# Substitutions in an antibody Fv against a Thermomicrobiales toxin

The target is a toxin from an uncultured Thermomicrobiales bacterium, possibly one domain of it: MPVRNRRLILLPEAGRDVQAALHFTRERWGARQRSKYRSLLYDAMRGLIAYPELGPARDDLFPGCRSLPTGQHTVYYRITDAEIVVVRVLHRHQDAGELIRP

The starting Fv, numbered sequentially along each chain: VH: EVQLVESGPALVKPTQTLTLTCSFSGFSVNGGIIRISWIRQPPGKALEWLALINLDDKKDYITYSSSLKTRLTISKDTSKSQVVLTMTNMDPVDTATYYCARLVFNTRRLALFLDLWGRGTLVTVSS VL: QPVLTQPPSASGTPGQRVTISCSGSSSNFGRLAISWYQQVPGTAPKLLIYGNSNRASGVPDRFSGSKSATSASLAISGLQSEDEADYYCAAVDSSKGLYTVFGGGTKLTVL

Modelled complex:
Amino acid sequence: MPVRNRRLILLPEAGRDVQAALHFTRERWGARQRSKYRSLLYDAMRGLIAYPELGPARDDLFPGCRSLPTGQHTVYYRITDAEIVVVRVLHRHQDAGELIRP
Amino acid sequence: EVQLVESGPALVKPTQTLTLTCSFSGFSVNGGIIRISWIRQPPGKALEWLALINLDDKKDYITYSSSLKTRLTISKDTSKSQVVLTMTNMDPVDTATYYCARLVFNTRRLALFLDLWGRGTLVTVSS
Amino acid sequence: QPVLTQPPSASGTPGQRVTISCSGSSSNFGRLAISWYQQVPGTAPKLLIYGNSNRASGVPDRFSGSKSATSASLAISGLQSEDEADYYCAAVDSSKGLYTVFGGGTKLTVL
């Protein structure tokens, strides 16, 4: 198996998802909790570089999709030779099948 | 208090099917990835990994040892806080202590490891 | 599938430093995060070290771990009689469903 040093890439929609989650956290629980939750989300996403297959396969959403539950959200991503591509970061109560478009 | 407890028969006859239960308590299955592995250890021998299952309800994540894949089935019943391992066609060489253990991911250290082990249950396969 | 190799035995006298090695193939081993487990005879394994060098809660600081591209080591300084046990290295490989690979184990005798 070739050794790979992939980059973490958030698509624009995923970046907006994270900012919305962090805004909500700050509004409800303040800046300290926002900072903690940001670290939780980003640390988990960086872990996918070391463990690309950490999340279960979700080919039902699109070919190559995987999901990683993190806190109150789920990180939806795919793997390429050079990248871990985060497609969306959706709240656990949101419908991924409705919100994720290939 | 966080615990894992294995249960099952102490004696199984050759060709029979072994069913083991891992009962877990003291930790939440909500909001993250929690996985249970089964590991066995024949008397005086090394640890051998058997299978893994996630406890999250959205999508199953199941992996089996490649050498034992055709004989193993793992399932969960989160309402009972249990994971069940079934192993078919038992043979005397399958005599071992069977453990369940919790696999956790430390996001800051980027590591997966077995942080909590049950005390194990000895299964003897003999006529 | 990666193989983790440990010496079958090690020994030392009380107060000394003992090192237990764990080696694997260089192409895959360098990316693995190694954990170490202590198994006192008749008991279940107990986590000592995770992520190559991080001590689990309650583990004395005389236990330490290190890792290179081809080898990992568990070091026990100030050896005590209760350290007599079997020691296993392990890693989780994410390439095929997060399976765990164990080393063959090292029996440590305190002389």

All structures here were modeled, and all binding outcomes are predictions from those models, not measurements.

## Step 1: heavy K59T, light N28T

The first substitutions were heavy K to T at position 59, where the CDR-H2 lysine had packed against target P56 and R58, and light N to T at position 28, a CDR-L1 site without steady contact.

For this binder, the pair was predicted to help binding, and it became the reference. Heavy T59 kept P56, light T28 reached target V3, and light S94 gained a hydrogen bond to the target E53 backbone. Removing a positive charge beside R58 may have contributed.

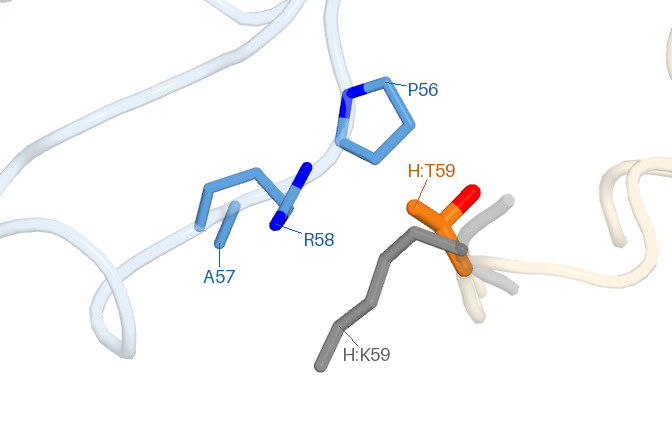
Heavy K59T beside target P56 and R58, with the old side chain gray, the new one orange and target residues blue. Only one of the repeated predictions is pictured each time, with dashes for its possible hydrogen bonds; the discussion ignores those that don't recur across predictions.

## Step 2: heavy R35Y, K58D, R108K

Heavy R to Y at position 35 replaced a CDR-H1 arginine hydrogen-bonded to the target L54 backbone. Alongside came heavy K to D at position 58, by then without steady contact, and R to K at position 108, which grazed target D43.

The predicted binding outlook was positive, and all three were kept. Y35 preserved the bond and also packed against L54, plausibly because tyrosine offers both a hydroxyl and a greasy ring. The other two added no contacts.

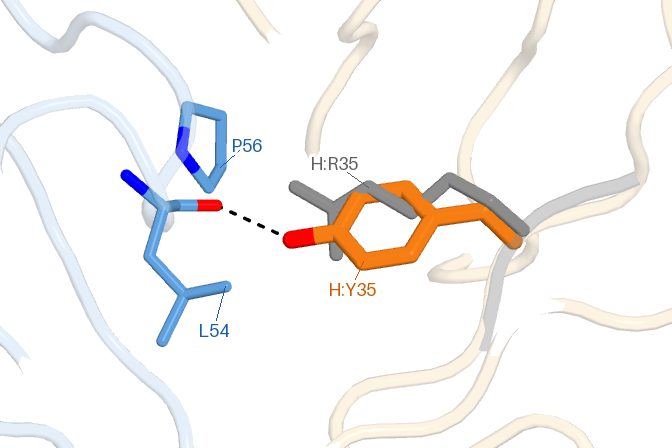
Heavy R35Y near target L54 and P56.

## Step 3: heavy F105L, light S95V

Heavy F to L at position 105 removed a CDR-H3 ring lying against target Y51 and L54. Light S to V at position 95, in CDR-L3, changed a residue that only brushed target E53.

This variant was a weaker predicted binder than the reference. L105 held Y51 but lost L54, and light S94 lost its bond to E53. Leucine may be too small to span both hydrophobic residues.

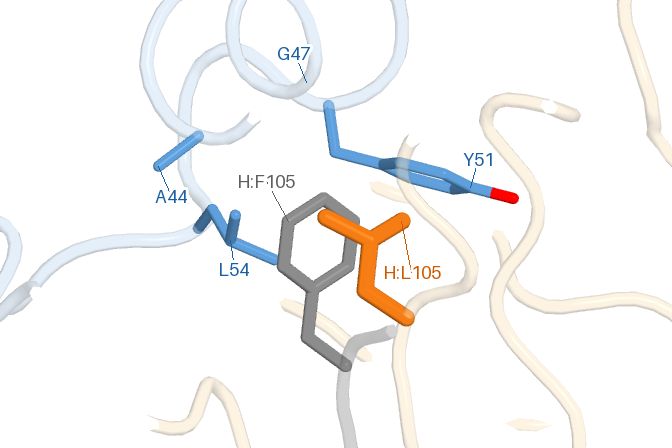
Heavy F105L near target Y51 and L54.

## Step 4: heavy F105L, T107F, light S94L

Heavy F to L at position 105 returned, with heavy T to F at position 107, which sat against target helix residues D43 and A44. Light S to L at position 94 replaced the serine that touched target Y51 and bonded to E53.

I'd call this a heavy loser for predicted binding. F107 kept its neighbors, but L105 again missed L54, and light L94 had no hydroxyl for the E53 backbone. Both losses probably mattered.

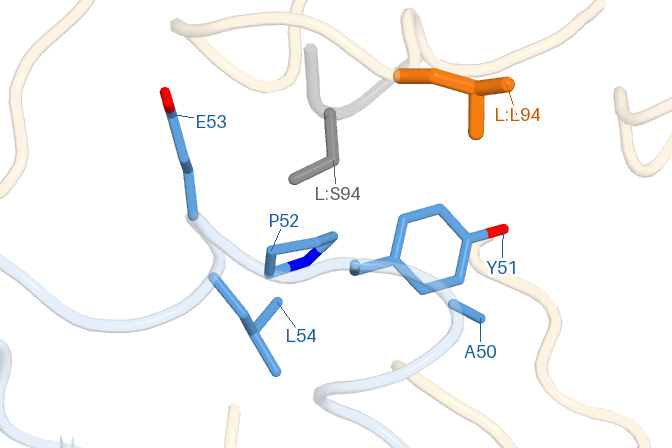
Light S94L beside target Y51 and E53.

## Step 5: heavy L110F, light V92L, S94N

Heavy L to F at position 110 enlarged a CDR-H3 residue skimming the target helix. The light substitutions, V to L at position 92 and S to N at position 94, altered two residues packed against target Y51.

The set seemed to hurt predicted binding badly. Heavy F110 gained target R46 and G47, but light L92 hardly reached Y51 and light N94 lacked the E53 bond. Larger side chains may fit poorly here.

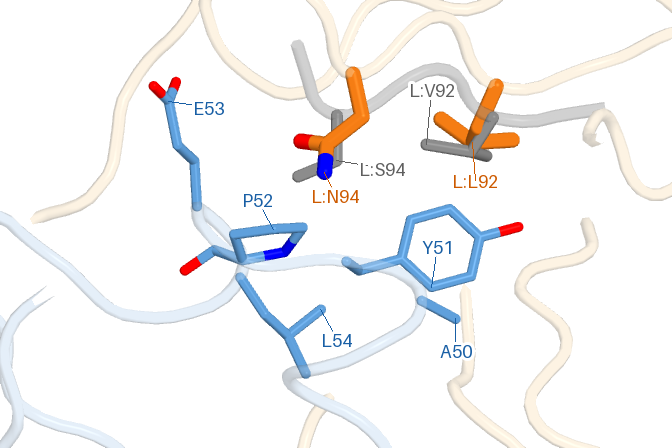
Light S94N and V92L around target Y51 and E53.

## Step 6: heavy L110W, L112V, light S94N

Light S to N at position 94 was retried with heavy L to W at position 110 and heavy L to V at position 112. Heavy L112 had packed against target Y51 and L54, its backbone bonding to Y51.

The predicted outcome for target engagement was a loss. This time N94 kept the E53 bond, and W110 bonded to the target D43 backbone. However, the shorter V112 lost both L54 and the Y51 bond, a plausible cause.

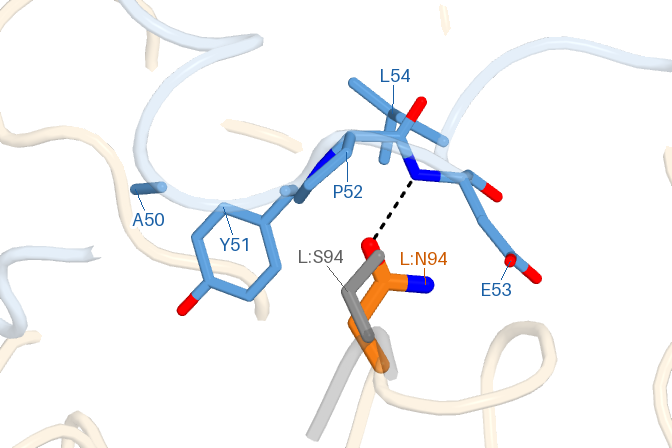
Light S94N beside target Y51 and E53.

## Step 7: heavy G31T, Y35V, A111G

Heavy Y to V at position 35 removed the tyrosine holding target L54. Heavy G to T at position 31 and A to G at position 111 changed residues that barely met target G71 and Y51, respectively.

Together they were predicted to hinder binding severely. V35, short and lacking a hydroxyl, made no steady contact, which likely explains much of the drop. The light S94 bond also moved from target E53 to A50.

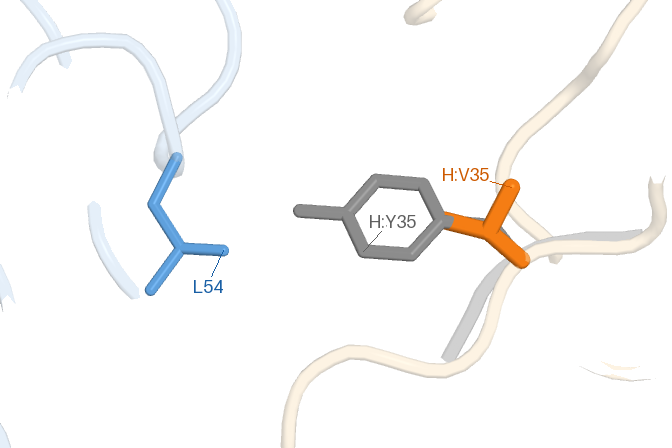
Heavy Y35V near target L54.

## Step 8: heavy K108M, light S94T

Heavy K to M at position 108 removed a charge at the fringe of target D43. Light S to T at position 94 added a methyl to the serine bonded to target E53.

The computed binding outlook was strongly negative. M108 remained peripheral, while T94 lost the bond despite having a hydroxyl. Branching may have misaligned that group, though the missing lysine charge could also matter.

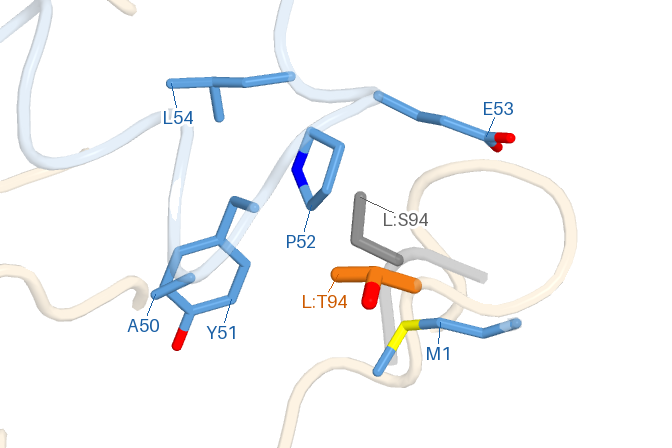
Light S94T beside target Y51 and E53.

## Step 9: heavy G31S, light A33E, N54Y

Light A to E at position 33 lengthened a CDR-L1 residue that scarcely touched target Y51. With it came heavy G to S at position 31, near target G71, and light N to Y at position 54, a CDR-L2 site without steady contact.

The variant was a stronger predicted binder and became the reference. Light E33 hydrogen-bonded to Y51, and light R31 gained a bond to the target V3 backbone. The other new residues made no steady contact, so a carboxylate meeting the tyrosine hydroxyl is the likeliest explanation.

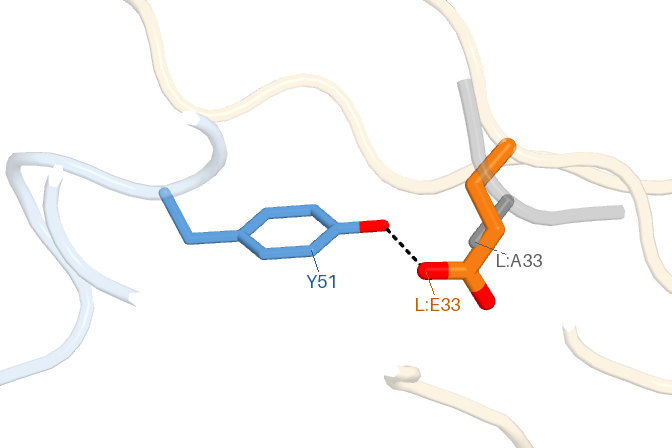
Light A33E beside target Y51.

## Step 10: heavy I33L, T107L, light S95Y

Heavy I to L at position 33 reshaped a CDR-H1 contact with target L54 and L68. Heavy T to L at position 107 changed a residue now against target L40 and A44, and light S to Y at position 95 one grazing target E53.

I'd call this a predicted loser for binding. L107 added D43 and Y95 reached target P2, but heavy L33 lost L54 and light R31 let go of target V3. The new contacts apparently could not compensate.

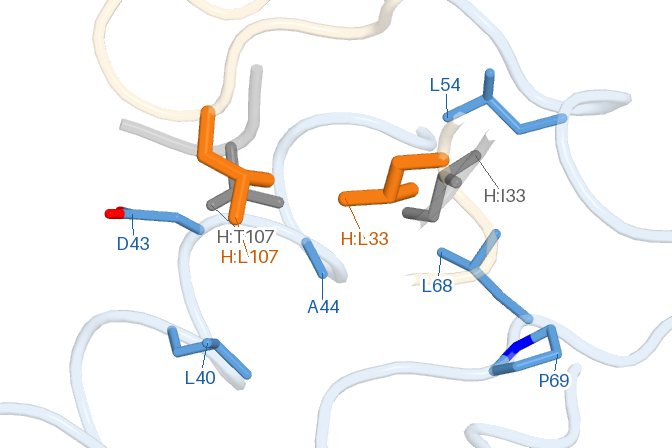
Heavy T107L and I33L among target L40, D43, A44, L54 and L68.

## Step 11: heavy I33F, L110N, light S27R

Heavy I to F at position 33 revisited the contact with target L54 and L68. It came with heavy L to N at position 110, then packed against target D43 and R46, and light S to R at position 27, which brushed target P2.

These seemed to help predicted binding and were carried forward. F33 gave up L54 but spanned target A44, L68 and T70, while N110 and R27 touched only lightly. The ring may better fill the space between the target's helix and strand.

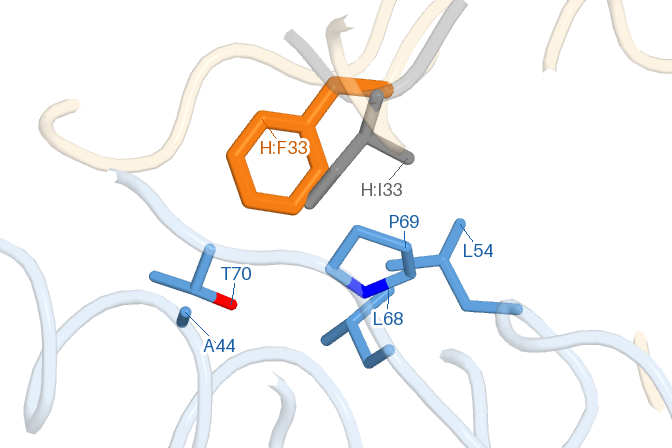
Heavy I33F near target A44, L68 and T70.

## Step 12: heavy T107I, L112I, light K96G

Heavy T to I at position 107 altered the contact with target D43 and A44, and heavy L to I at position 112 that with Y51 and L54. Light K to G at position 96 removed a lysine grazing target E53.

The predicted outcome for engagement was a large loss. I107 kept its partners and the G96 backbone bonded to E53, but I112 lost L54, as valine had. Branching near the backbone may not suit position 112.

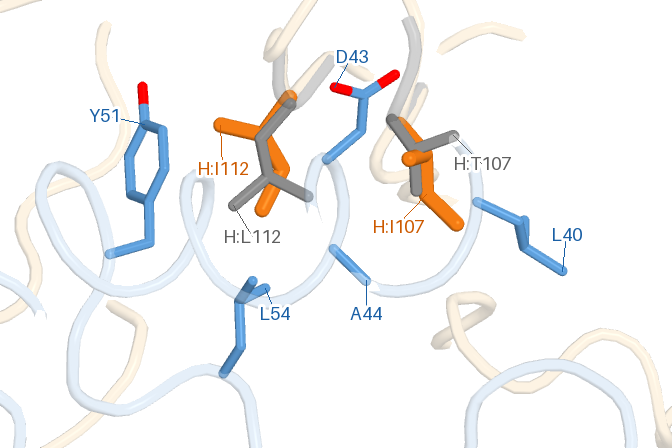
Heavy T107I and L112I near target D43, A44, Y51 and L54.

## Step 13: heavy N54D, light R27N, R31K

Light R to K at position 31 replaced a CDR-L1 arginine that packed against target V3 and R4 and bonded to N5 and the V3 backbone. Heavy N to D at position 54 and light R to N at position 27 changed faint contacts with target P56 and the target's N-terminus, respectively.

The trio was predicted to hinder binding greatly. The complex could not be modeled with confidence, leaving no contacts to interpret. One guess is that lysine cannot reproduce arginine's fan of hydrogen-bond donors.

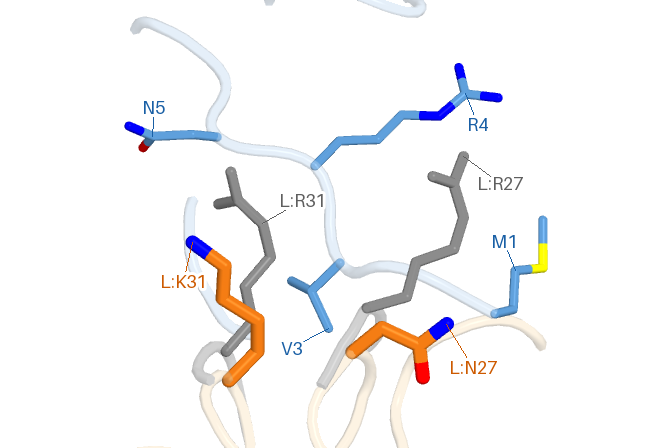
Light R31K and R27N near target M1, V3, R4 and N5.

## Step 14: heavy Y35I, L112K, light G97Y

Heavy Y to I at position 35 and L to K at position 112 changed two residues holding target L54. Light G to Y at position 97 replaced a glycine whose backbone bonded to target E53.

The predicted binding outlook was very poor, again with no reliable placement. Losing the tyrosine, putting charge in a hydrophobic patch or crowding the glycine site could each be responsible.

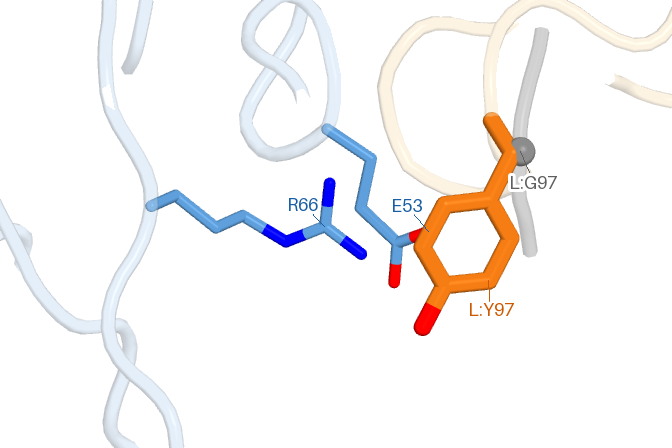
Light G97Y, laid onto the earlier design's pose, near target E53 and R66.

## Step 15: heavy Y61F, T107P, light R31P

Heavy Y to F at position 61 removed a CDR-H2 hydroxyl bonded to the target E53 backbone. Heavy T to P at position 107 and light R to P at position 31 altered the contacts with the target's helix and N-terminal loop, respectively.

This was a far weaker predicted binder, and its pose shifted. F61 kept target G55 and P56 but lost E53, P107 lost A44, and P31 made no steady contact. The prolines may also have distorted their loops.

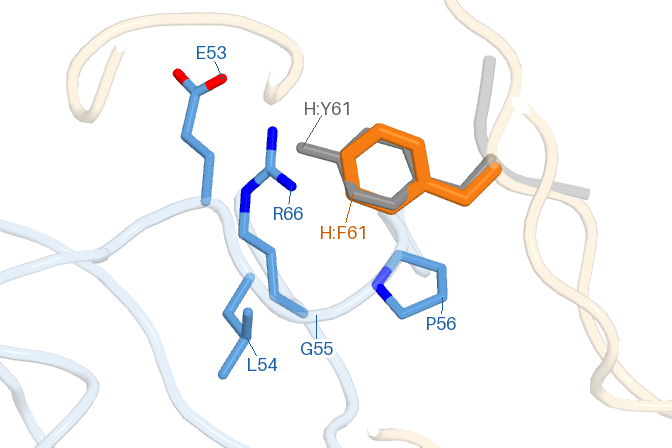
Heavy Y61F near target E53, G55 and P56.

## Step 16: heavy N110G, light R31Q, S94V

Light R to Q at position 31 and S to V at position 94 replaced residues bonded to target V3 and N5, and to E53, respectively. Heavy N to G at position 110 trimmed a marginal contact with target G47 and Y51.

I'd call this a major predicted loser. Q31 still packed against V3 and V94 against Y51, but their hydrogen bonds vanished, suggesting that packing alone is insufficient at these sites.

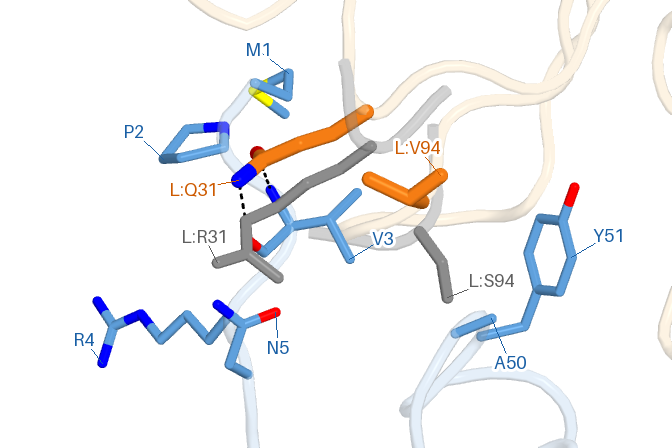
Light S94V and R31Q near target V3, N5 and Y51.

## Step 17: heavy T107V, light R31Y, G97V

Heavy T to V at position 107 removed a hydroxyl beside target D43 and A44. Light R to Y at position 31 and G to V at position 97 replaced residues bonded to the target's N-terminal loop and E53, respectively.

The combination seemed to hurt predicted binding. The Fv adopted a different pose, with V107 against target Q19, A20 and H23 and neither new light residue in steady contact. Losing those light-chain anchors may have freed it to move.

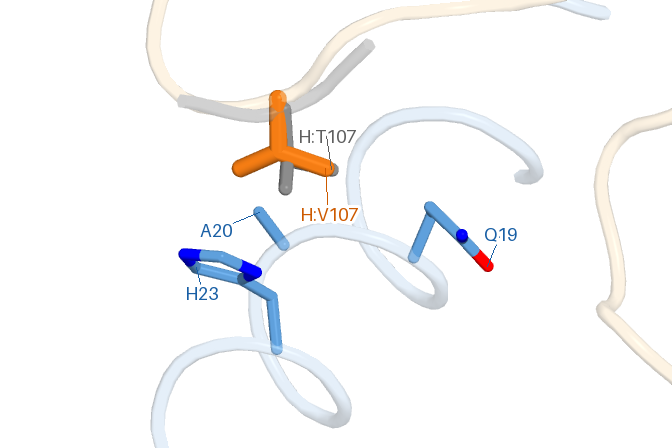
Heavy T107V, with the old binder laid onto the new pose, near target Q19, A20 and H23.

## Step 18: heavy T59S, light R31S

Heavy T to S at position 59 trimmed the residue against target P56. Light R to S at position 31 shortened the one gripping target V3, R4 and N5.

The predicted outcome for engagement was a steep loss. S59 kept P56, whereas S31 made no steady contact, pointing to the missing arginine as the likelier cause.

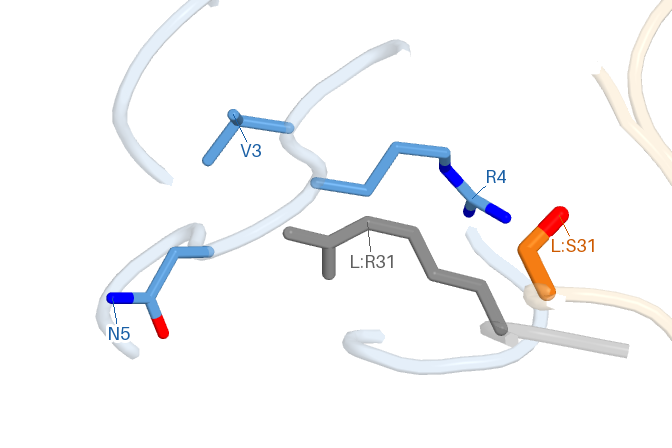
Light R31S near target V3, R4 and N5.

## What this target wants

The best design came from step 11 and included the substitutions from steps 1, 2 and 9. It was predicted to bind far better than the start, with a confidently modeled interface.

Its sequence: VH: EVQLVESGPALVKPTQTLTLTCSFSGFSVNSGFIYISWIRQPPGKALEWLALINLDDDTDYITYSSSLKTRLTISKDTSKSQVVLTMTNMDPVDTATYYCARLVFNTKRNALFLDLWGRGTLVTVSS VL: QPVLTQPPSASGTPGQRVTISCSGSSRTFGRLEISWYQQVPGTAPKLLIYGNSYRASGVPDRFSGSKSATSASLAISGLQSEDEADYYCAAVDSSKGLYTVFGGGTKLTVL

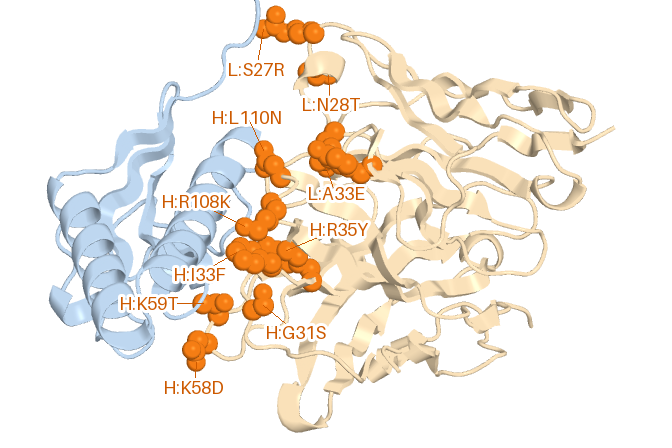
The final complex, with the target pale blue, the binder pale orange and side chains that differ from the start as orange spheres.

Substitutions always came in groups, so individual roles remain inferences. The predictions favor a hydrophobic grip on target Y51 and L54, from an aromatic ring at heavy 105, leucine at heavy 112, and light V92 and L98. They also favor phenylalanine at heavy 33 to bridge target A44 and L68, and threonines at heavy 59 and 107, against target P56 and the helix.

The exposed backbone of the same target loop appears to want precise hydrogen-bond partners: heavy Y35 for L54, and heavy Y61, light S94 and light G97 for E53. Glutamate at light 33 suits target Y51, and arginine at light 31 holds the N-terminal loop.

The predictions argue against replacing light R31 or S94, even with similar residues, and against aliphatic substitutes at heavy 35 or 105. They also disfavor valine, isoleucine or lysine at heavy 112. Extra bulk at heavy 107 or 110 sometimes added contacts, but never rescued a design that had lost a central one.